# Tuning a minibinder against a Blattodea F-box protein

A tyrosine on a short strand, flanked by leucines, marked the binding site on the target, an F-box domain-containing protein from Blattodea. Every structure and binding effect described here was computed, not measured.

Target sequence: MIPINTIDSFPDEILLEIFSYCRVEDLVLSIQHVNKRWKEVSQDPKLWKDLAFRPLKGTTDDFIRSVVEQAPMLRCLILSHEIDAPLLIDSLCTGCRDIQKLQFSSSQKLATSVLQKLRGEFPNIECLVLAVHEKYNLTYRLPRTIN

Starting 68-residue minibinder: SDDEILNDKLEILMELAEELVESDDDEDIEDILDQIADIDKEIKKQLDKIMGISEGEGAEPTLTLPDN

Computed backbone of the complex, before any changes:
Amino acid sequence: MIPINTIDSFPDEILLEIFSYCRVEDLVLSIQHVNKRWKEVSQDPKLWKDLAFRPLKGTTDDFIRSVVEQAPMLRCLILSHEIDAPLLIDSLCTGCRDIQKLQFSSSQKLATSVLQKLRGEFPNIECLVLAVHEKYNLTYRLPRTIN
Amino acid sequence: SDDEILNDKLEILMELAEELVESDDDEDIEDILDQIADIDKEIKKQLDKIMGISEGEGAEPTLTLPDN
């Protein structure tokens, strides 16, 4: 007779595996709020190493900002449509200051002030991708701050 | 303005990318790729200027166009 185990009885490694199949928005808006253990496992760097938040086209600016404000481990944000970039940068400053890659859509106009703030406020930013065409991305690699 | 320069160049790159996808003549494709490489380099120089990065410390231009 095999006993029925609750999800609480699983080792952290199994929980981590289960969480690796979740969408970023589910990890951020639901899973990390369940209890202290789930919060800690959902924020494991191994999980976020390869995850990207890629909101579907038509997702509101407010929803995107609410996710990034609650996503301390987010490393990669990929945008498929125009967004209010100054407000997005403010939300990133609040939530995920360790962002490494940011991709803007081809419809996005880029202001000097936004770009300067990205450089100045996000010490781990490595890569800015400009999705110029659906089959062509311009990848701009920033030198890391060595200090 | 620096914003206008950057965004005007990005628009040129987008137009070149559209021409590339629509082209089927080898000479036209080669010319478009050359123009893409030039504008890509110009955009990266403008980004370096905007972000206060010394010349040559950024990345070499990397142009990778997906085949369909």

That tyrosine was Y140. In the starting model, binder helix 2 lay against it, while helix 1 stretched from target T112 to H133. A loop and a short strand formed the binder's tail. Below, residues numbered above 100 belong to the target and the others to the binder. Each step was compared with the reference, the best design up to that point.

## 1. L47F

The helix 2 change L47F was predicted to bind more weakly. Leucine had rested on Y140, and phenylalanine reached L115 and L130 as well, while binder E18 left H133. The larger ring may have crowded this hydrophobic patch despite touching more of it.

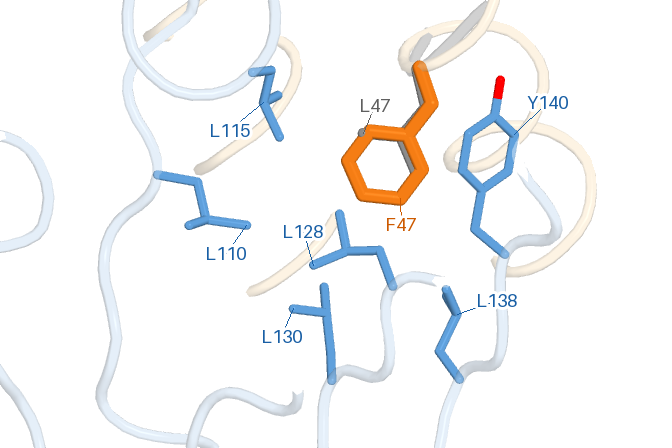
L47F near target L115, L130 and Y140, with the old side chain gray, the new one orange and target residues blue. The close-ups each come from a single predicted structure, whose polar contacts are dashed; the text goes by what most predictions agree on, which may be fewer bonds.

## 2. D40A

D40A, also in helix 2, brought a large predicted loss. Aspartate had hydrogen-bonded to Y136 and leaned on L138. Alanine's methyl group could form no such bond, but the variant could not be placed reliably, so the cause remained uncertain.

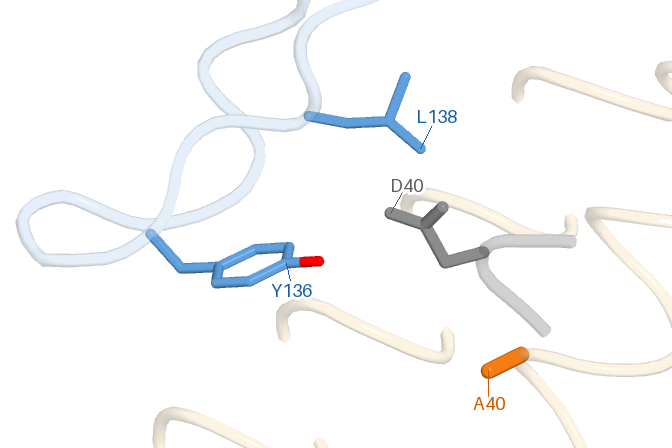
D40A laid onto the reference pose, with target Y136 and L138.

## 3. L6I and L13I

Together, L6I and L13I in helix 1 left predicted binding about the same. Position 6 only grazed L110 and L115 with either side chain. I13 kept V132 and Y136 but gave up L138, and binder M14 slipped off V132. A similar hydrophobic shape seemed tolerable, but the reference stayed as it was.

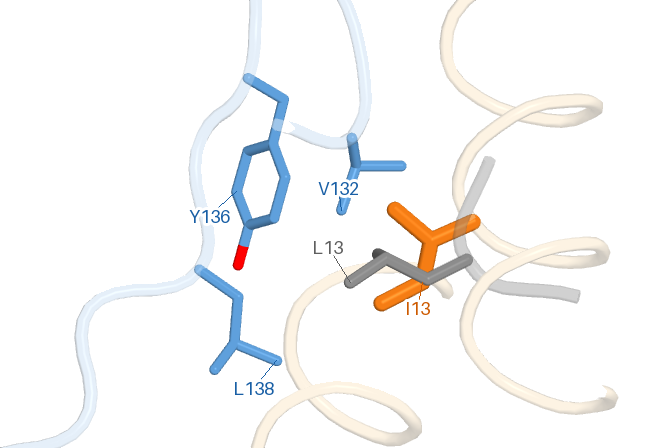
L13I beside target V132, Y136 and L138.

## 4. L65Y

The calculation was largely indifferent to L65Y in the binder's strand. Neither side chain held a lasting contact with the target. Binder E18 again left H133, which suggested that this contact mattered little by itself.

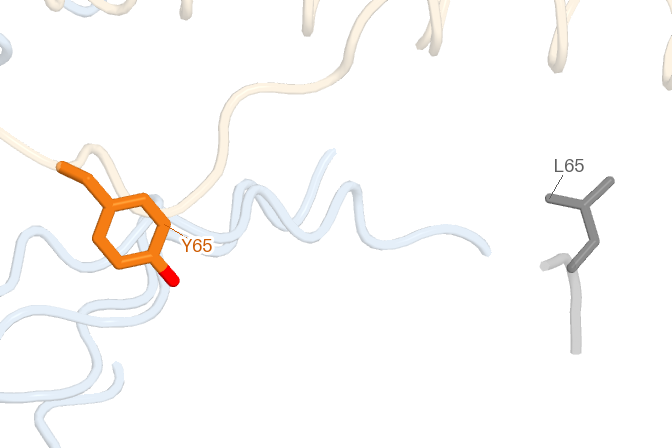
L65Y with the old binder laid onto the new pose and no target residue near enough to draw.

## 5. L6P and D48E

Combining L6P in helix 1 with D48E in helix 2 was strongly disfavored by the calculation. No dependable pose emerged. L6 had only brushed the target, whereas D48 had hydrogen-bonded to Y140 through both backbone and side chain. Proline could have distorted the helix, or the longer glutamate could have misplaced the carboxylate; the step did not separate these possibilities.

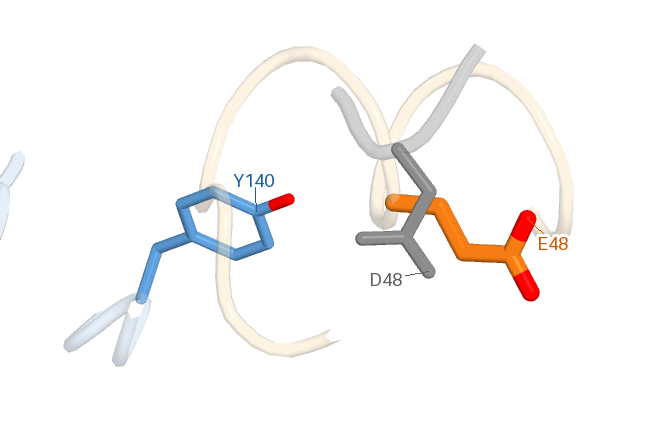
D48E laid onto the reference pose, next to target Y140.

## 6. P66S

P66S, near the end of the tail, made little predicted difference. Proline had found no steady partner, while serine hydrogen-bonded to N137 and the backbones of E134, K135 and Y136. However, Y136 parted from binder L13, I36 and D40 as it met V21. Gains and losses may have cancelled, and the change was not kept.

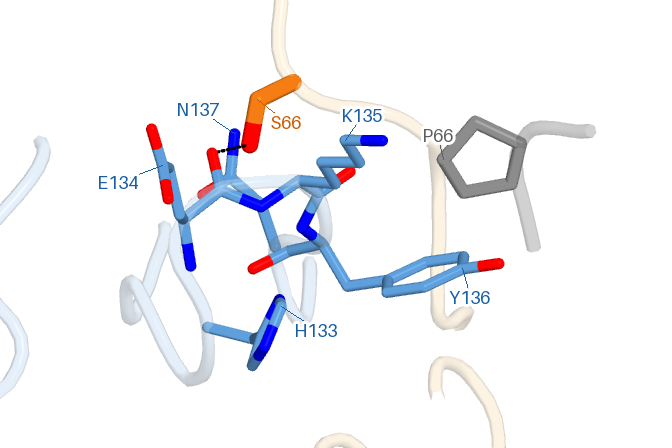
P66S along target E134 to N137, with the old binder laid onto the new pose.

## 7. L13K

In helix 1, L13K was predicted to destabilize the complex. Leucine had nestled among V132, Y136 and L138, but lysine lay against A131 instead, and binder K44 lost its hydrogen bond to T139. A charged group probably suited that nonpolar cluster poorly.

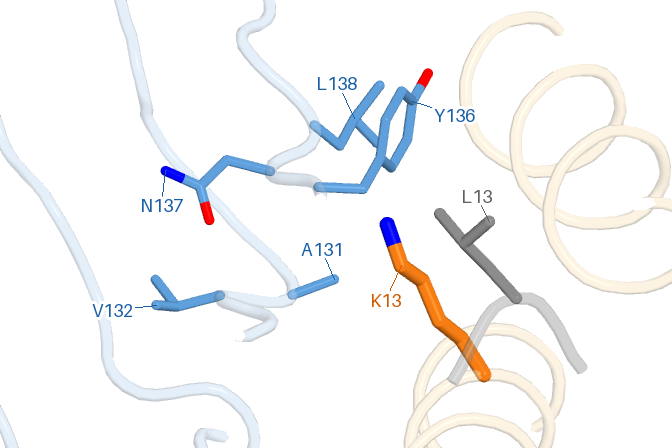
L13K among target A131, V132, Y136 and L138.

## 8. K44L and L65W

The variant with K44L in helix 2 and L65W in the strand was predicted to bind worse. Position 44 kept Y140 but lost L138 and its hydrogen bond to the T139 backbone, which a leucine side chain cannot donate. Tryptophan reached Y136, and binder E11 formed a salt bridge with K109. The lost lysine contacts may have outweighed these additions, though neither change was tested alone.

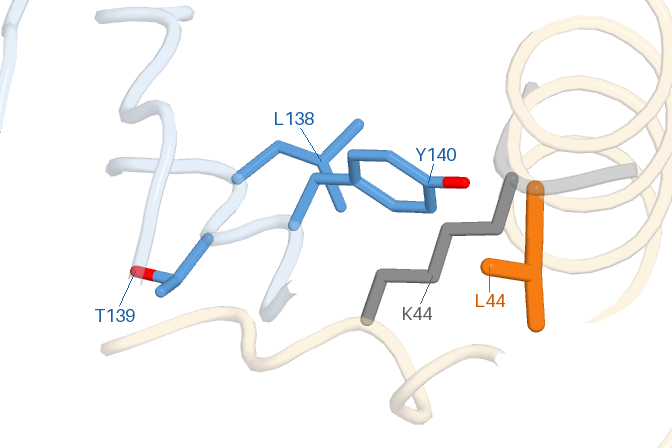
K44L beside target L138, T139 and Y140.

## 9. D48I and G58E

A large predicted loss followed D48I in helix 2 and G58E in the loop after it. Isoleucine retained none of aspartate's hold on Y140, and E58 only skimmed R141. The binder shifted, with L13 and D40 losing Y136. Removing the polar partner of Y140 was a plausible cause, although G58E could have contributed.

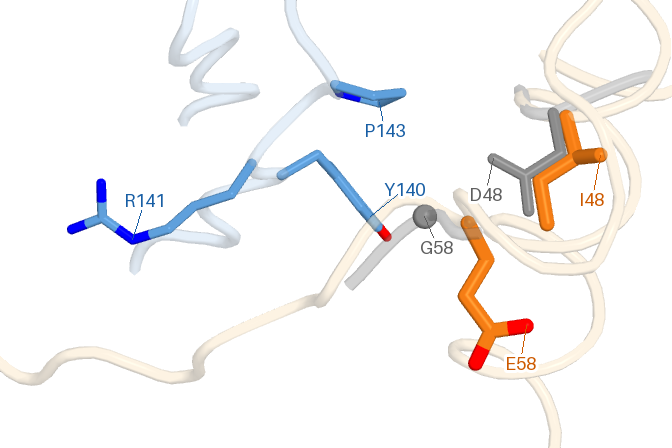
D48I and G58E with target Y140, R141 and P143.

## 10. E57L

Predicted binding hardly moved with the loop change E57L. Neither residue engaged the target steadily, so the added hydrophobic surface apparently had nothing to cover. The starting design remained the reference.

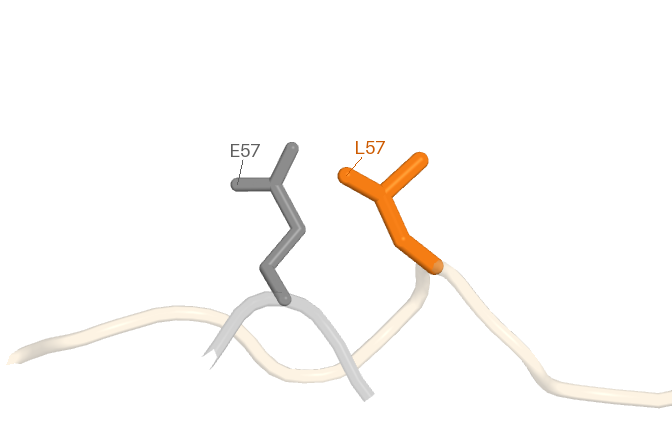
E57L with the old binder laid onto the new pose and no target residue within drawing range.

## 11. N7M

N7M in helix 1 was predicted to bind far more weakly. Asparagine had lain against K109 and hydrogen-bonded to the L110 backbone; methionine did neither. Exposed backbone in this target loop likely called for a polar partner such as an amide.

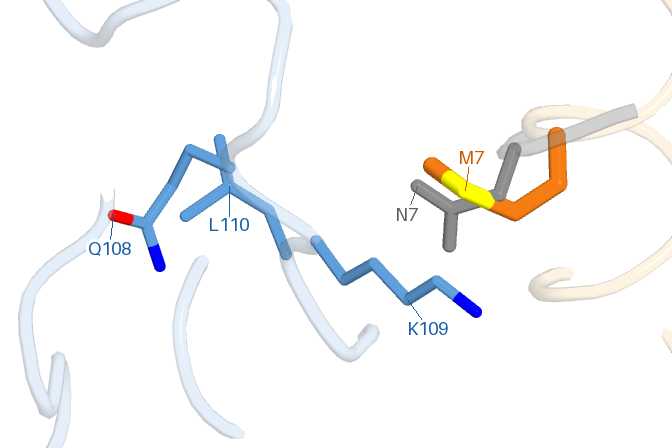
N7M near target Q108, K109 and L110.

## 12. P66N

The tail change P66N was predicted to stabilize the complex and became the reference. Asparagine paired backbone to backbone with N137 and hydrogen-bonded to T139. The pose shifted: binder P61 met Y140, and Y136 traded binder L13, I36 and D40 for L20 and V21. Replacing proline freed a backbone NH, but serine had done that too without a gain, so the advantage perhaps lay in where the tail settled along the target strand.

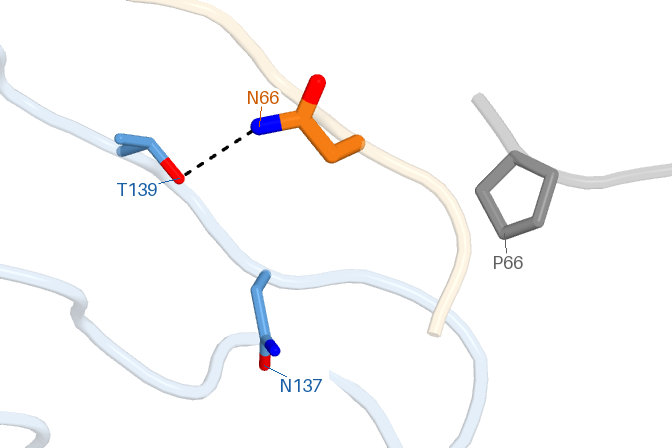
P66N with target N137 and T139, the old binder laid onto the new pose.

## 13. T64I

Made on the P66N reference, the strand change T64I was disfavored by the calculation. Threonine's backbone had paired with that of T139, whereas isoleucine made only glancing contact with N137 and T139. Both residues generally suit strands, so the extra bulk or missing hydroxyl may have upset the pairing indirectly.

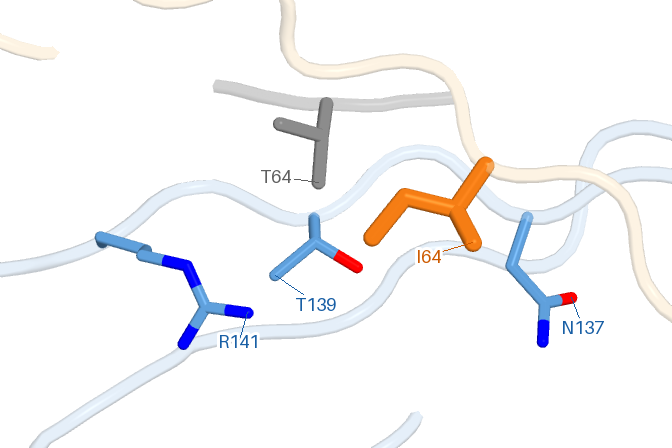
T64I near target N137, T139 and R141, the old binder laid onto the new pose.

## 14. D40A

Repeated on the P66N reference, D40A was predicted to bind far worse. Its placement was again unreliable. This time D40 had no bond to Y136 and scarcely reached L138, so its target contacts did not explain the loss.

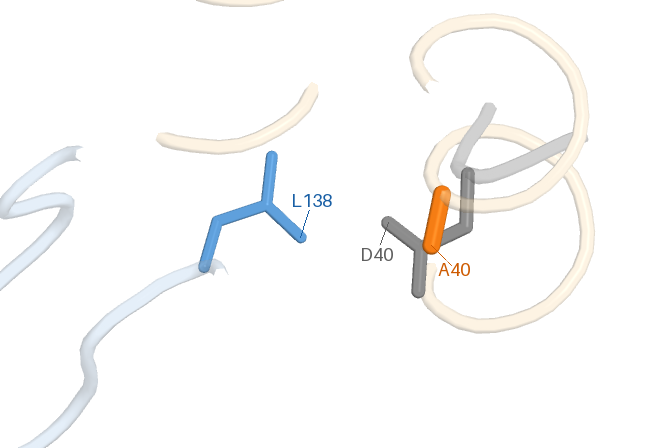
D40A laid onto the reference pose, beside target L138.

## 15. P61I

P61I in the strand gave a predicted gain and was carried forward. Proline had touched only Y140, while isoleucine spanned L138 and Y140. Binder L47 also gained L115, and I53 gained Y140 and P143. A branched, strand-favoring residue plausibly covered this hydrophobic face more fully.

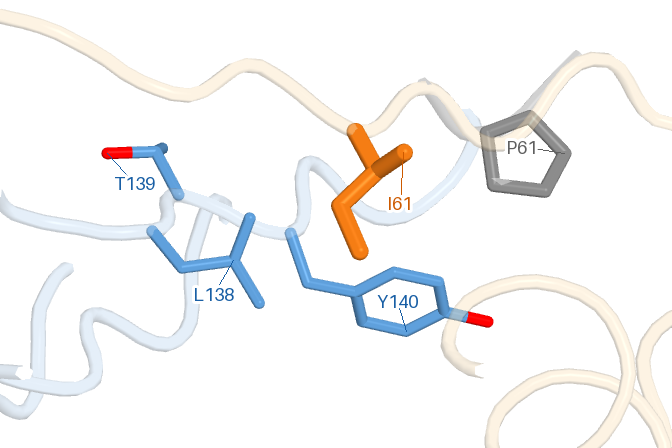
P61I against target L138, T139 and Y140, the old binder laid onto the new pose.

## 16. L47I and L65E

With L47I in helix 2 and L65E in the strand, the design was predicted to bind more tightly, and both changes entered the reference. Position 47 kept Y140 but released L115, position 65 stayed on Y136, and binder D48 lost its backbone hydrogen bond to Y140. These contacts did not account for the gain, and neither change could be credited alone.

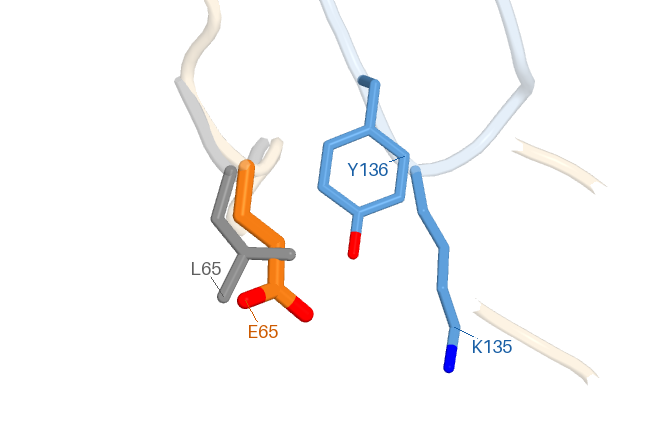
L65E beside target K135 and Y136.

## 17. D48I and I53Q

Pairing D48I in helix 2 with the loop change I53Q was predicted to destabilize the complex severely. The variant had no trustworthy pose. D48 had hydrogen-bonded to Y140, and I53 had rested on R119 and P143. Losing the polar bond, the nonpolar packing or both could have been responsible.

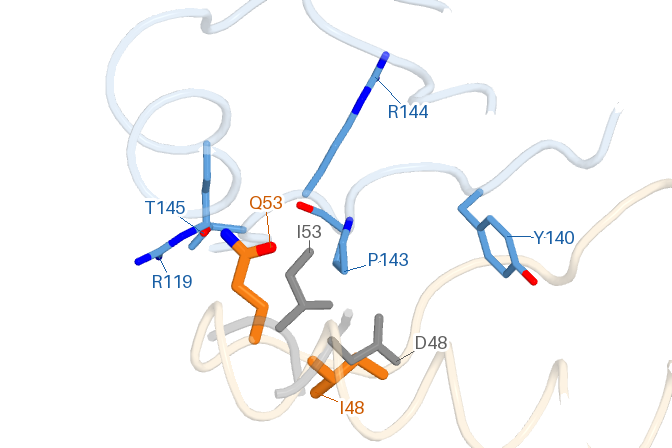
I53Q and D48I with target R119, Y140 and P143.

## The final design and what the target wants

The best design came from step 16. It carried L47I, P61I, L65E and P66N, and was predicted to bind far better than the start, with a confidently modelled interface.

Final sequence: SDDEILNDKLEILMELAEELVESDDDEDIEDILDQIADIDKEIKKQIDKIMGISEGEGAEITLTENDN

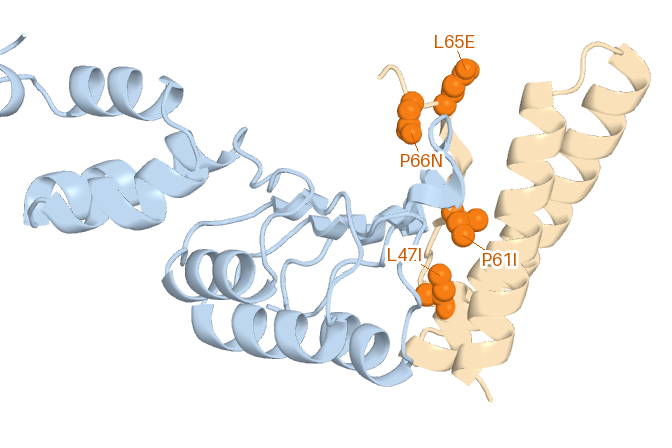
The whole final complex, with the target pale blue, the binder pale orange and side chains that differ from the start as orange spheres.

The predictions favored a binder that covered the target's hydrophobic patch with two helices and paired a strand with its backbone. In the final model, binder L10, L13 and M14 covered L130, V132 and L138 between them, while I47, M51 and I61 surrounded Y140. Aliphatic side chains suited positions 13, 47 and 61. Lysine at 13 and phenylalanine at 47 were disfavored.

Along the tail, the backbones of binder E60, T62, T64 and N66 paired with R141, T139, N137 and K135, respectively. The calculation preferred isoleucine over proline at 61, threonine over isoleucine at 64, and asparagine over proline or serine at 66. Glutamate at 65 was favored in company with I47, its own contribution unknown.

The predictions also favored keeping short polar side chains: asparagine at 7 for the L110 backbone, aspartate at 48 for Y140, and aspartate at 40 for reasons the contacts left unclear. Every variant that replaced one of these suffered a large predicted loss, although D48 was never changed alone.